Biochemist: How does a binder grip an exposed strand edge flanked by both greasy and charged side chains? That is the problem posed by this flagellar protein from Candidatus Marinimicrobia.

The target is: MDQVRSVPRTGSPGAVTDTRPASDVTPFSEILGNKIKESDGLKFSAHAVRRLDDRGIMLSQNELSRLESGVQKMVDKGAQSSLLLMDDNAYIVSVKNRTVITAMDMQAARENVFTNIDSVAFL

The starting minibinder, 94 residues long, is: EVFFRFKGKNLSLTGYLDPDDDEIIFRIRSPSKDYPEEYKEAIDAVLEILFEYMEYRKKNGGKVDEKKLIEKVKKAFEKYAKKAEKILEERKNQ

Predicted starting complex, target first:
Amino acid sequence: MDQVRSVPRTGSPGAVTDTRPASDVTPFSEILGNKIKESDGLKFSAHAVRRLDDRGIMLSQNELSRLESGVQKMVDKGAQSSLLLMDDNAYIVSVKNRTVITAMDMQAARENVFTNIDSVAFL
Amino acid sequence: EVFFRFKGKNLSLTGYLDPDDDEIIFRIRSPSKDYPEEYKEAIDAVLEILFEYMEYRKKNGGKVDEKKLIEKVKKAFEKYAKKAEKILEERKNQ
Repeated sequence: MDQVRSVPRTGSPGAVTDTRPASDVTPFSEILGNKIKESDGLKFSAHAVRRLDDRGIMLSQNELSRLESGVQKMVDKGAQSSLLLMDDNAYIVSVKNRTVITAMDMQAARENVFTNIDSVAFL
Repeated sequence: EVFFRFKGKNLSLTGYLDPDDDEIIFRIRSPSKDYPEEYKEAIDAVLEILFEYMEYRKKNGGKVDEKKLIEKVKKAFEKYAKKAEKILEERKNQ
């Protein structure tokens, strides 16, 4: 007289439902990331990508090349964390990680407090 | 090429000019990861001058007057850096 015990339903594997809402459209942040990957290893943090997106800044290939060259010069000078000033924008870069941590326009930069940088470059 | 150096006990600032690209670089060095808080005014003064020249450069077709920039940065930084060094030295005697 054996009974098959019912097993409690384990819930949903919650991760499943995230795959859909929208469309096959490539997210804007992914498009920007693809351009950045082509730029010789300079990386952008998710925060930096969001800041650039919020400000409508699309870095051209020339602008990416100038930033990467500036980062390399900071490497050569032994910097670890740099403020790079280029055109109308300021970029905080982890030189050690070759990663842009955040970006801002000059008005925001003038209001910012920069206490953790060890170099500034005027590109 | 090195064109400016201030050497304090708790912070040094060195300015470099890259003649090929008209790039001006300031390297900030402290014995710790971060420079002492007392140097904040000195760093802020340097940054404000650099932001002003960035706007000037944009308005005036790209060229920066390096000598004028260097002298303004040097003067401003030294003024506030001396103040910071005095405060830090007084704290050390406690």

Structural biologist: The binder's third strand pairs with the target backbone at D118, V120 and F122. Its first helix covers target L85, M106 and F114, while its acidic residues meet target K73. These structures and every mutation's effects are computed, not measured. Each variant is made from the best design so far, the template.

Biochemist: Gain, loss or no change from L47V?

Structural biologist: A predicted loss. On the binder's helix, leucine rests against target F114. Valine keeps that contact and adds target L83 and V120, so the contacts don't explain the loss.

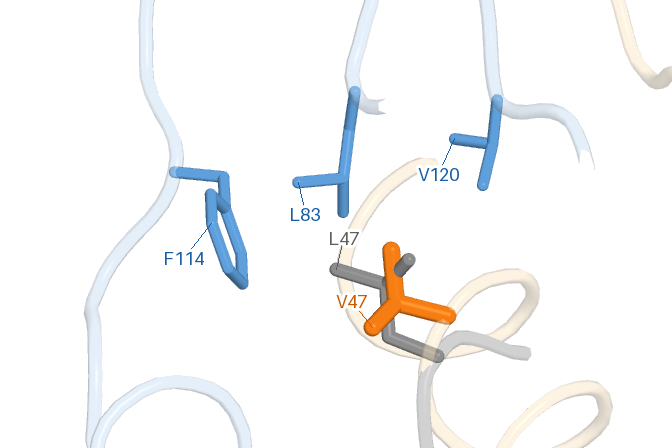
L47V beside target L83, F114 and V120, with the old side chain gray, the new one orange and target residues blue. Here and below, any dashes link polar atoms that lie close in one sampled model; the text counts only contacts that most of the models share.

Biochemist: How do D18S, D22Y, L50I and R57A together alter the interaction?

Structural biologist: It is predicted to be greatly diminished. In the template, D18 forms a salt bridge with target K73, and L50 covers target L85 and V120, while D22 and R57 graze target F122. The variant cannot be placed reliably, and no single mutation can be blamed.

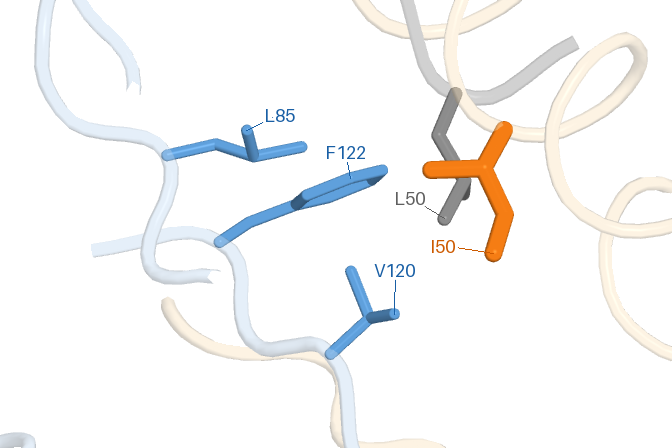
L50I with target L85, V120 and F122.

Biochemist: Would I28T with E48P bind better or worse than the template?

Structural biologist: Worse, by prediction. Threonine keeps the strand's backbone hydrogen bond to target D118 but loses isoleucine's packing there. Binder position 48 has no steady contact either way, though proline may disturb its helix.

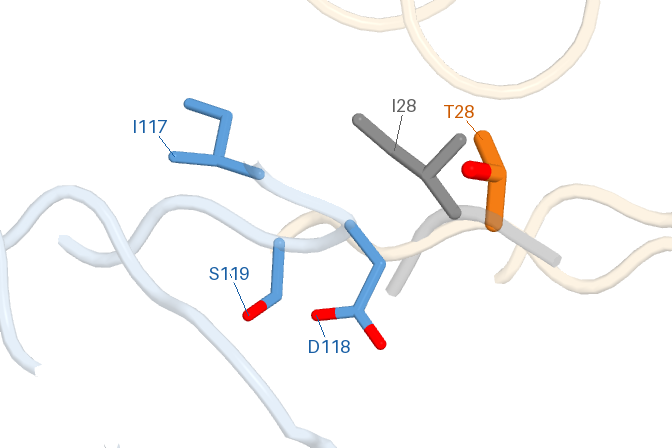
I28T with target I117, D118 and S119.

Biochemist: Gain, loss or no change from F26Y?

Structural biologist: A large predicted loss. Binder F26 pairs through its backbone with target V120, and with tyrosine no dependable binding arrangement emerges. Perhaps the added hydroxyl is hard to accommodate in nonpolar surroundings.

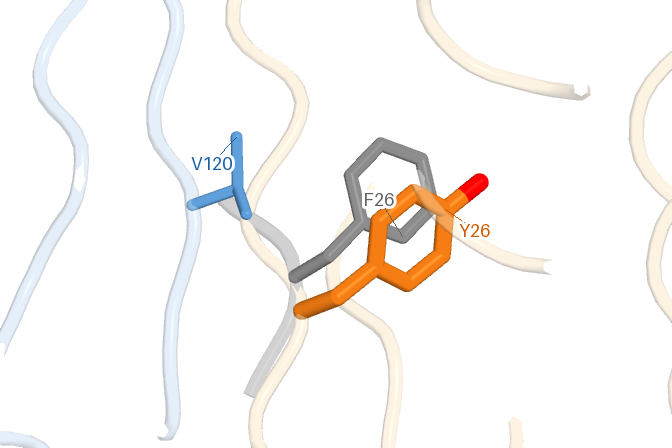
F26Y with target V120.

Biochemist: What does E23T do to the interaction?

Structural biologist: It enhances it, as modelled. On the binder's third strand, glutamate's salt bridge to target K73 becomes a hydrogen bond from threonine, and binder L50 gains contact with target F122. Threonine's preference for strands may help. E23T enters the template.

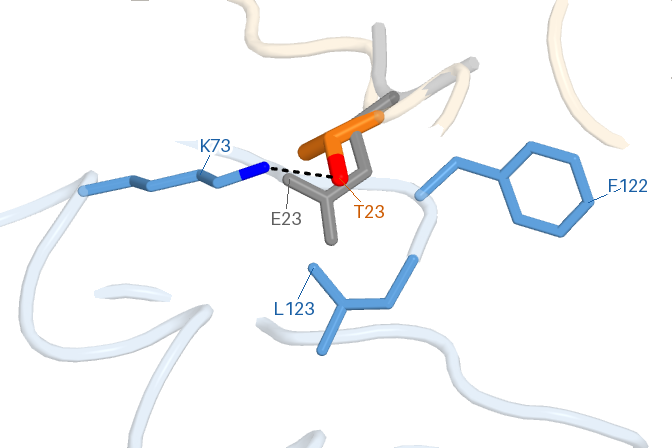
E23T with target K73, F122 and L123.

Biochemist: Would T23I with F51K bind better or worse?

Structural biologist: Far worse, the prediction says. Isoleucine trades the hydrogen bond for packing against target K73, M74, K77 and A121, while lysine abandons the helix phenylalanine's contacts with target M106 and R110. The binder shifts and loses its backbone pairing with target F122.

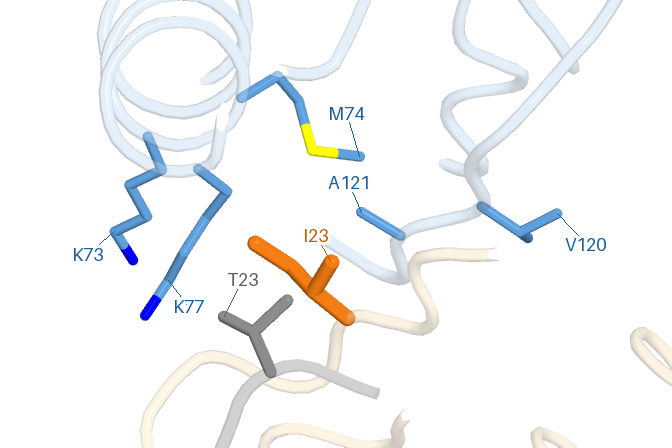
T23I with target K73, M74, K77 and A121, the old binder overlaid on the new pose.

Biochemist: Gain or loss from I24L with Y39W?

Structural biologist: A computed gain, and both are carried forward. Leucine preserves the strand's backbone bond and packing with target F122. On the helix, tyrosine only brushes target I117 and D118, and tryptophan has no lasting contact. Other contacts come and go, leaving the cause unclear.

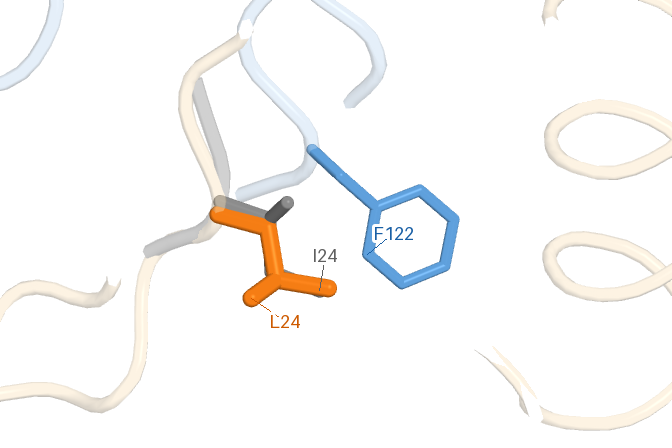
I24L with target F122.

Biochemist: How do T23M and E48Q alter the interaction?

Structural biologist: It is diminished in the prediction. Methionine lies against target G70, K73 and L123 but lacks threonine's hydrogen bond. Glutamine removes the salt bridge that binder E48 makes to target R110 in this template. Either polar loss could matter.

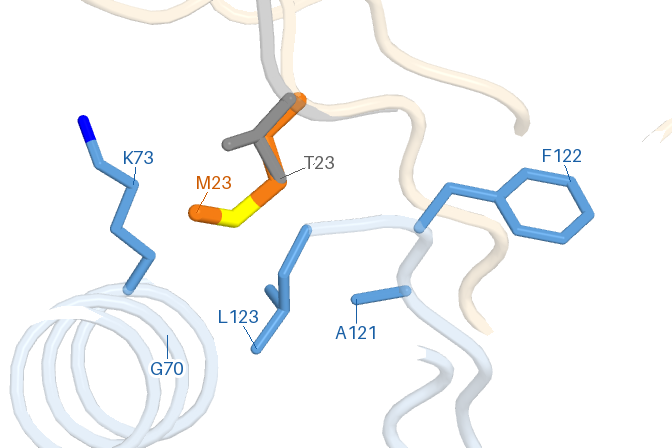
T23M with target G70, K73 and L123.

Biochemist: Better or worse with T23P, R27V, Y35L and M54K?

Structural biologist: Predicted binding is far worse. Proline loses the hydrogen bond to target K73, and leucine the loop's bond to target I117. Valine cannot replace arginine's bonds to the target backbone at K77, G78 and D118, or its D118 salt bridge. Lysine bonds to target D87's backbone but gives up methionine's packing against target L85.

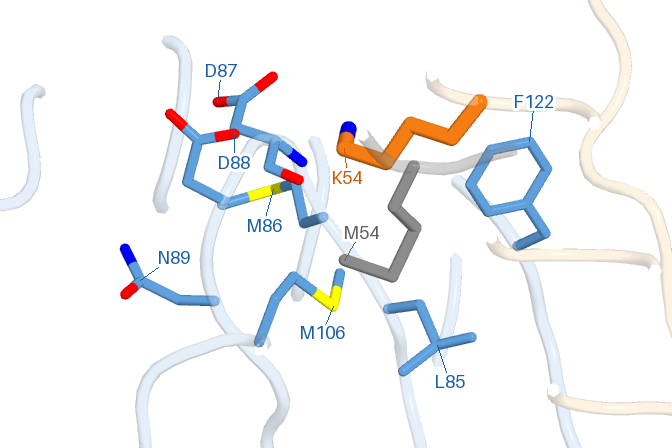
M54K with target L85, D87, M106 and F122.

Biochemist: Gain, loss or no change from D21E, D22K, L47V and Y53H?

Structural biologist: A modelled loss. Glutamate retains the loop's salt bridge to target K73, and binder position 22 stays peripheral. Valine loosens the helix's contact with target F114 and V120, as histidine does with target F122. L47V also loses alone, making it a plausible contributor.

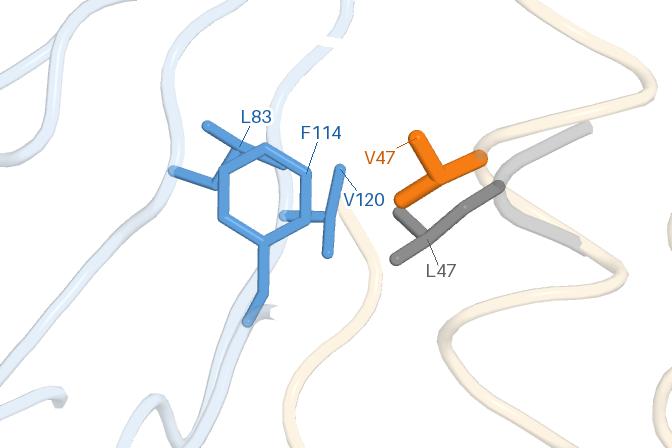
L47V with target L83, F114 and V120.

Biochemist: How do R29K and K58E affect the interaction?

Structural biologist: It is expected to weaken. Binder position 29 loses only a glancing contact with target K77. The charge reversal on the helix removes a salt bridge to target D88, which seems the likelier cause.

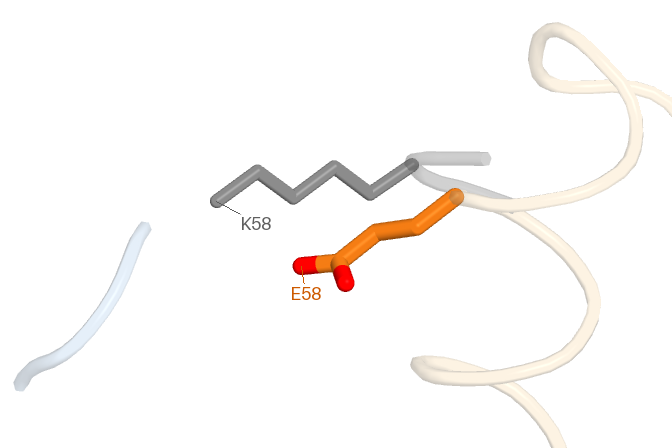
K58E, the old binder overlaid on the new pose, with no target residue near enough to draw.

Biochemist: Would F26L with Y35I bind better or worse?

Structural biologist: Neither; the prediction is about the same, so the template stays. Leucine maintains the backbone bond to target V120. Isoleucine exchanges the loop's hydrogen bond to target I117 for packing against target F114. Compared with F26Y, this suggests that binder position 26 prefers a wholly nonpolar side chain.

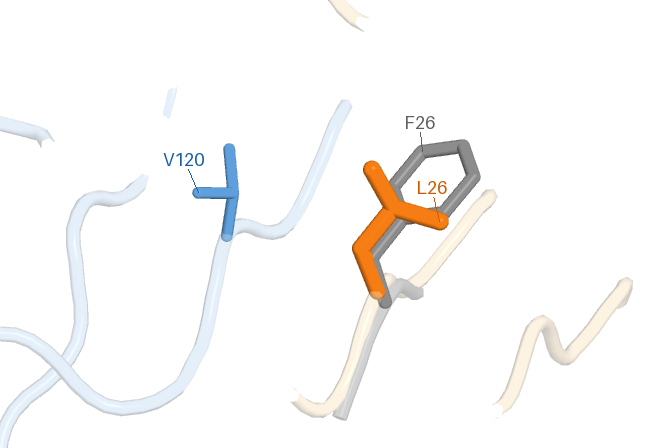
F26L with target V120.

Biochemist: Gain or loss from D21E, R27S, Y35K and M54N?

Structural biologist: A large computed loss. Glutamate still pairs with target K73, but serine loses arginine's hydrogen bonds and salt bridge, and lysine loses the bond to target I117. Of methionine's broad patch, including target L85 and M106, asparagine retains only F122.

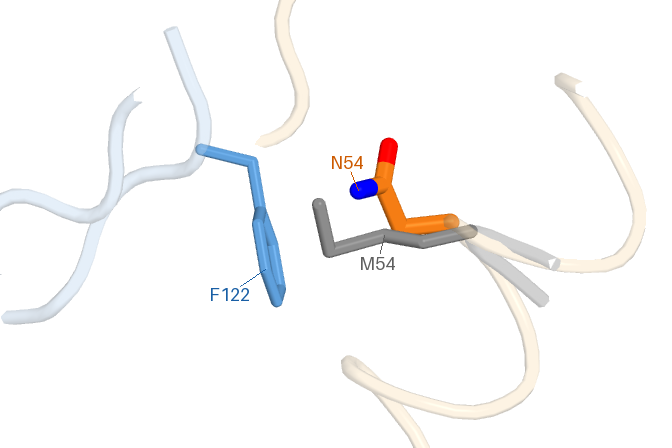
M54N with target F122, the old binder overlaid on the new pose.

Biochemist: How do L24I and I28F alter the interaction?

Structural biologist: They leave it essentially unaltered, as modelled, and neither is kept. Both strand positions hold their backbone bonds. Isoleucine loses packing against target F122, while phenylalanine extends from target D118 to S119 and V120, so the effects may offset.

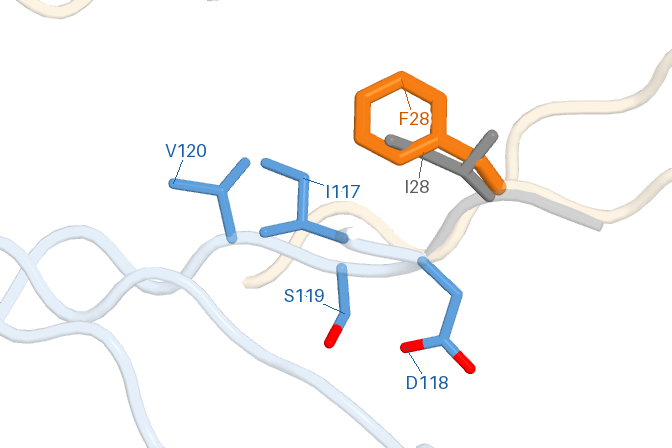
I28F with target D118, S119 and V120.

Biochemist: Would R27V with M54L bind better or worse?

Structural biologist: Worse, by prediction. Valine again forfeits arginine's polar network. Leucine keeps target M106 and F122 but no longer reaches L85, D88 or N89. The two effects cannot be separated here.

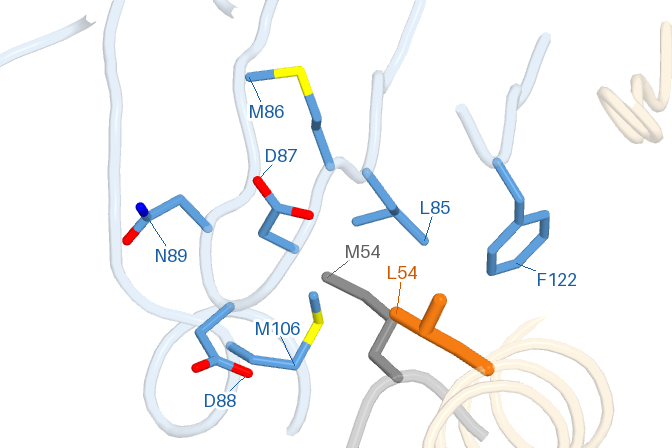
M54L with target L85, D88, N89, M106 and F122.

Biochemist: Gain, loss or no change from W39Y, D44N, L50M and M54Q?

Structural biologist: A predicted gain, and all four helix mutations are kept. The restored tyrosine bonds to target I117's backbone, and asparagine grazes target V113, where their predecessors make no steady contact. M50 adds target V120 and A121 to leucine's L85 and F122 contacts. Glutamine gives up much of methionine's packing but hydrogen-bonds to target D88. Binder positions 50 and 54 may be dividing the nonpolar and polar work, though no mutation is isolated.

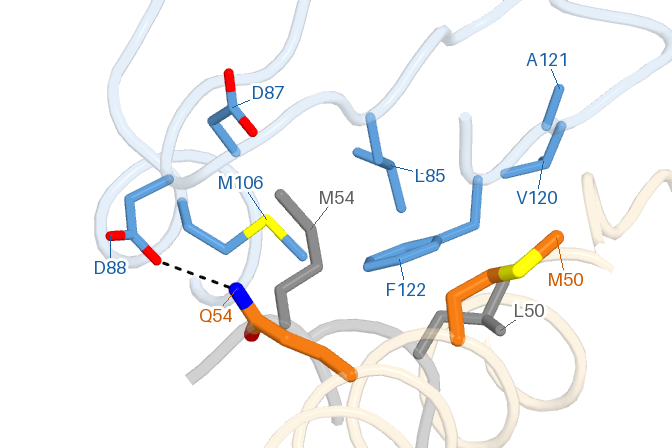
M54Q and L50M with target L85, D88, V120, A121 and F122.

Biochemist: How do D22R, R27K, I43D and V46T alter the interaction?

Structural biologist: It is sharply diminished in the prediction. Binder position 22 loses a marginal contact with target F122. Lysine keeps the bond to target K77's backbone, but not arginine's contacts with target G78, A79 and D118. On the helix, aspartate loses target I117 and puts a charge against target F114, which is probably costly, while threonine only skims target V120, where valine packs.

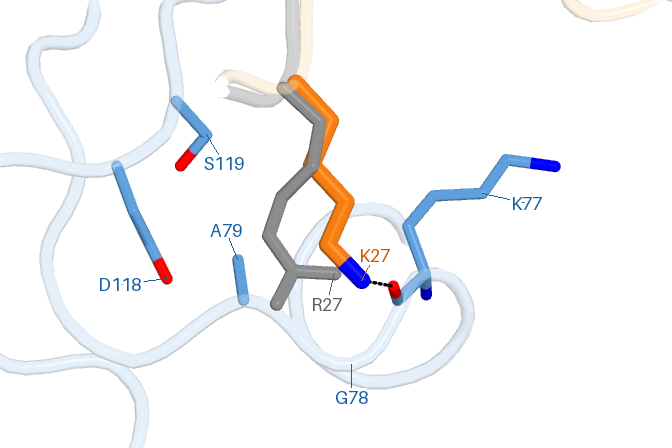
R27K with target K77, G78, A79 and D118.

Biochemist: Which design comes out best overall?

Structural biologist: The one carrying E23T, I24L, D44N, L50M and M54Q. It is predicted to bind far better than the start, with a confidently modelled interface.

Its sequence is: EVFFRFKGKNLSLTGYLDPDDDTLIFRIRSPSKDYPEEYKEAINAVLEIMFEYQEYRKKNGGKVDEKKLIEKVKKAFEKYAKKAEKILEERKNQ

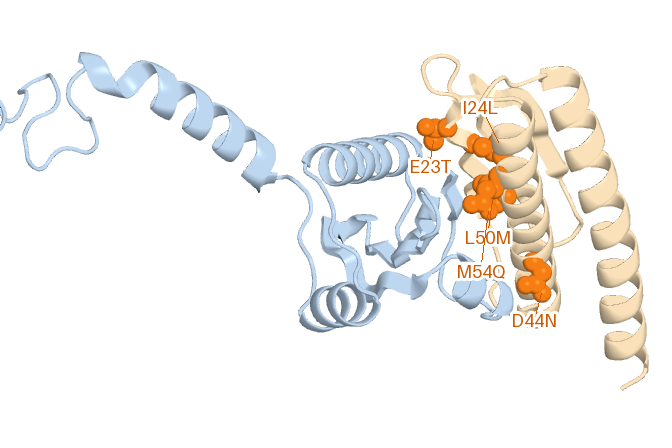
The final complex, target pale blue and binder pale orange, with side chains that differ from the start as orange spheres.

Biochemist: So what does this target want from a binder?

Structural biologist: The predictions favor a strand whose positions 24, 26 and 28 pair with target F122, V120 and D118 and carry nonpolar side chains, with some freedom of shape. They favor threonine at binder position 23, joining acidic D18 and D21 around target K73. Arginine at binder position 27 links the target's K77 and G78 backbone to D118. Every variant replacing it loses, although always with other mutations present.

On the helix, they favor nonpolar I43, V46, L47, M50 and F51 over target L85, M106, F114, V120 and F122. Polar groups border that patch, with binder Y39 reaching target I117's backbone and binder Q54 and K58 meeting target D88.

The clearest things to avoid are tyrosine at binder position 26 and valine at 47, each unfavorable alone. Combined mutations also suggest avoiding charges at 43 and 51, an acid at 58, and proline within the strand or helix.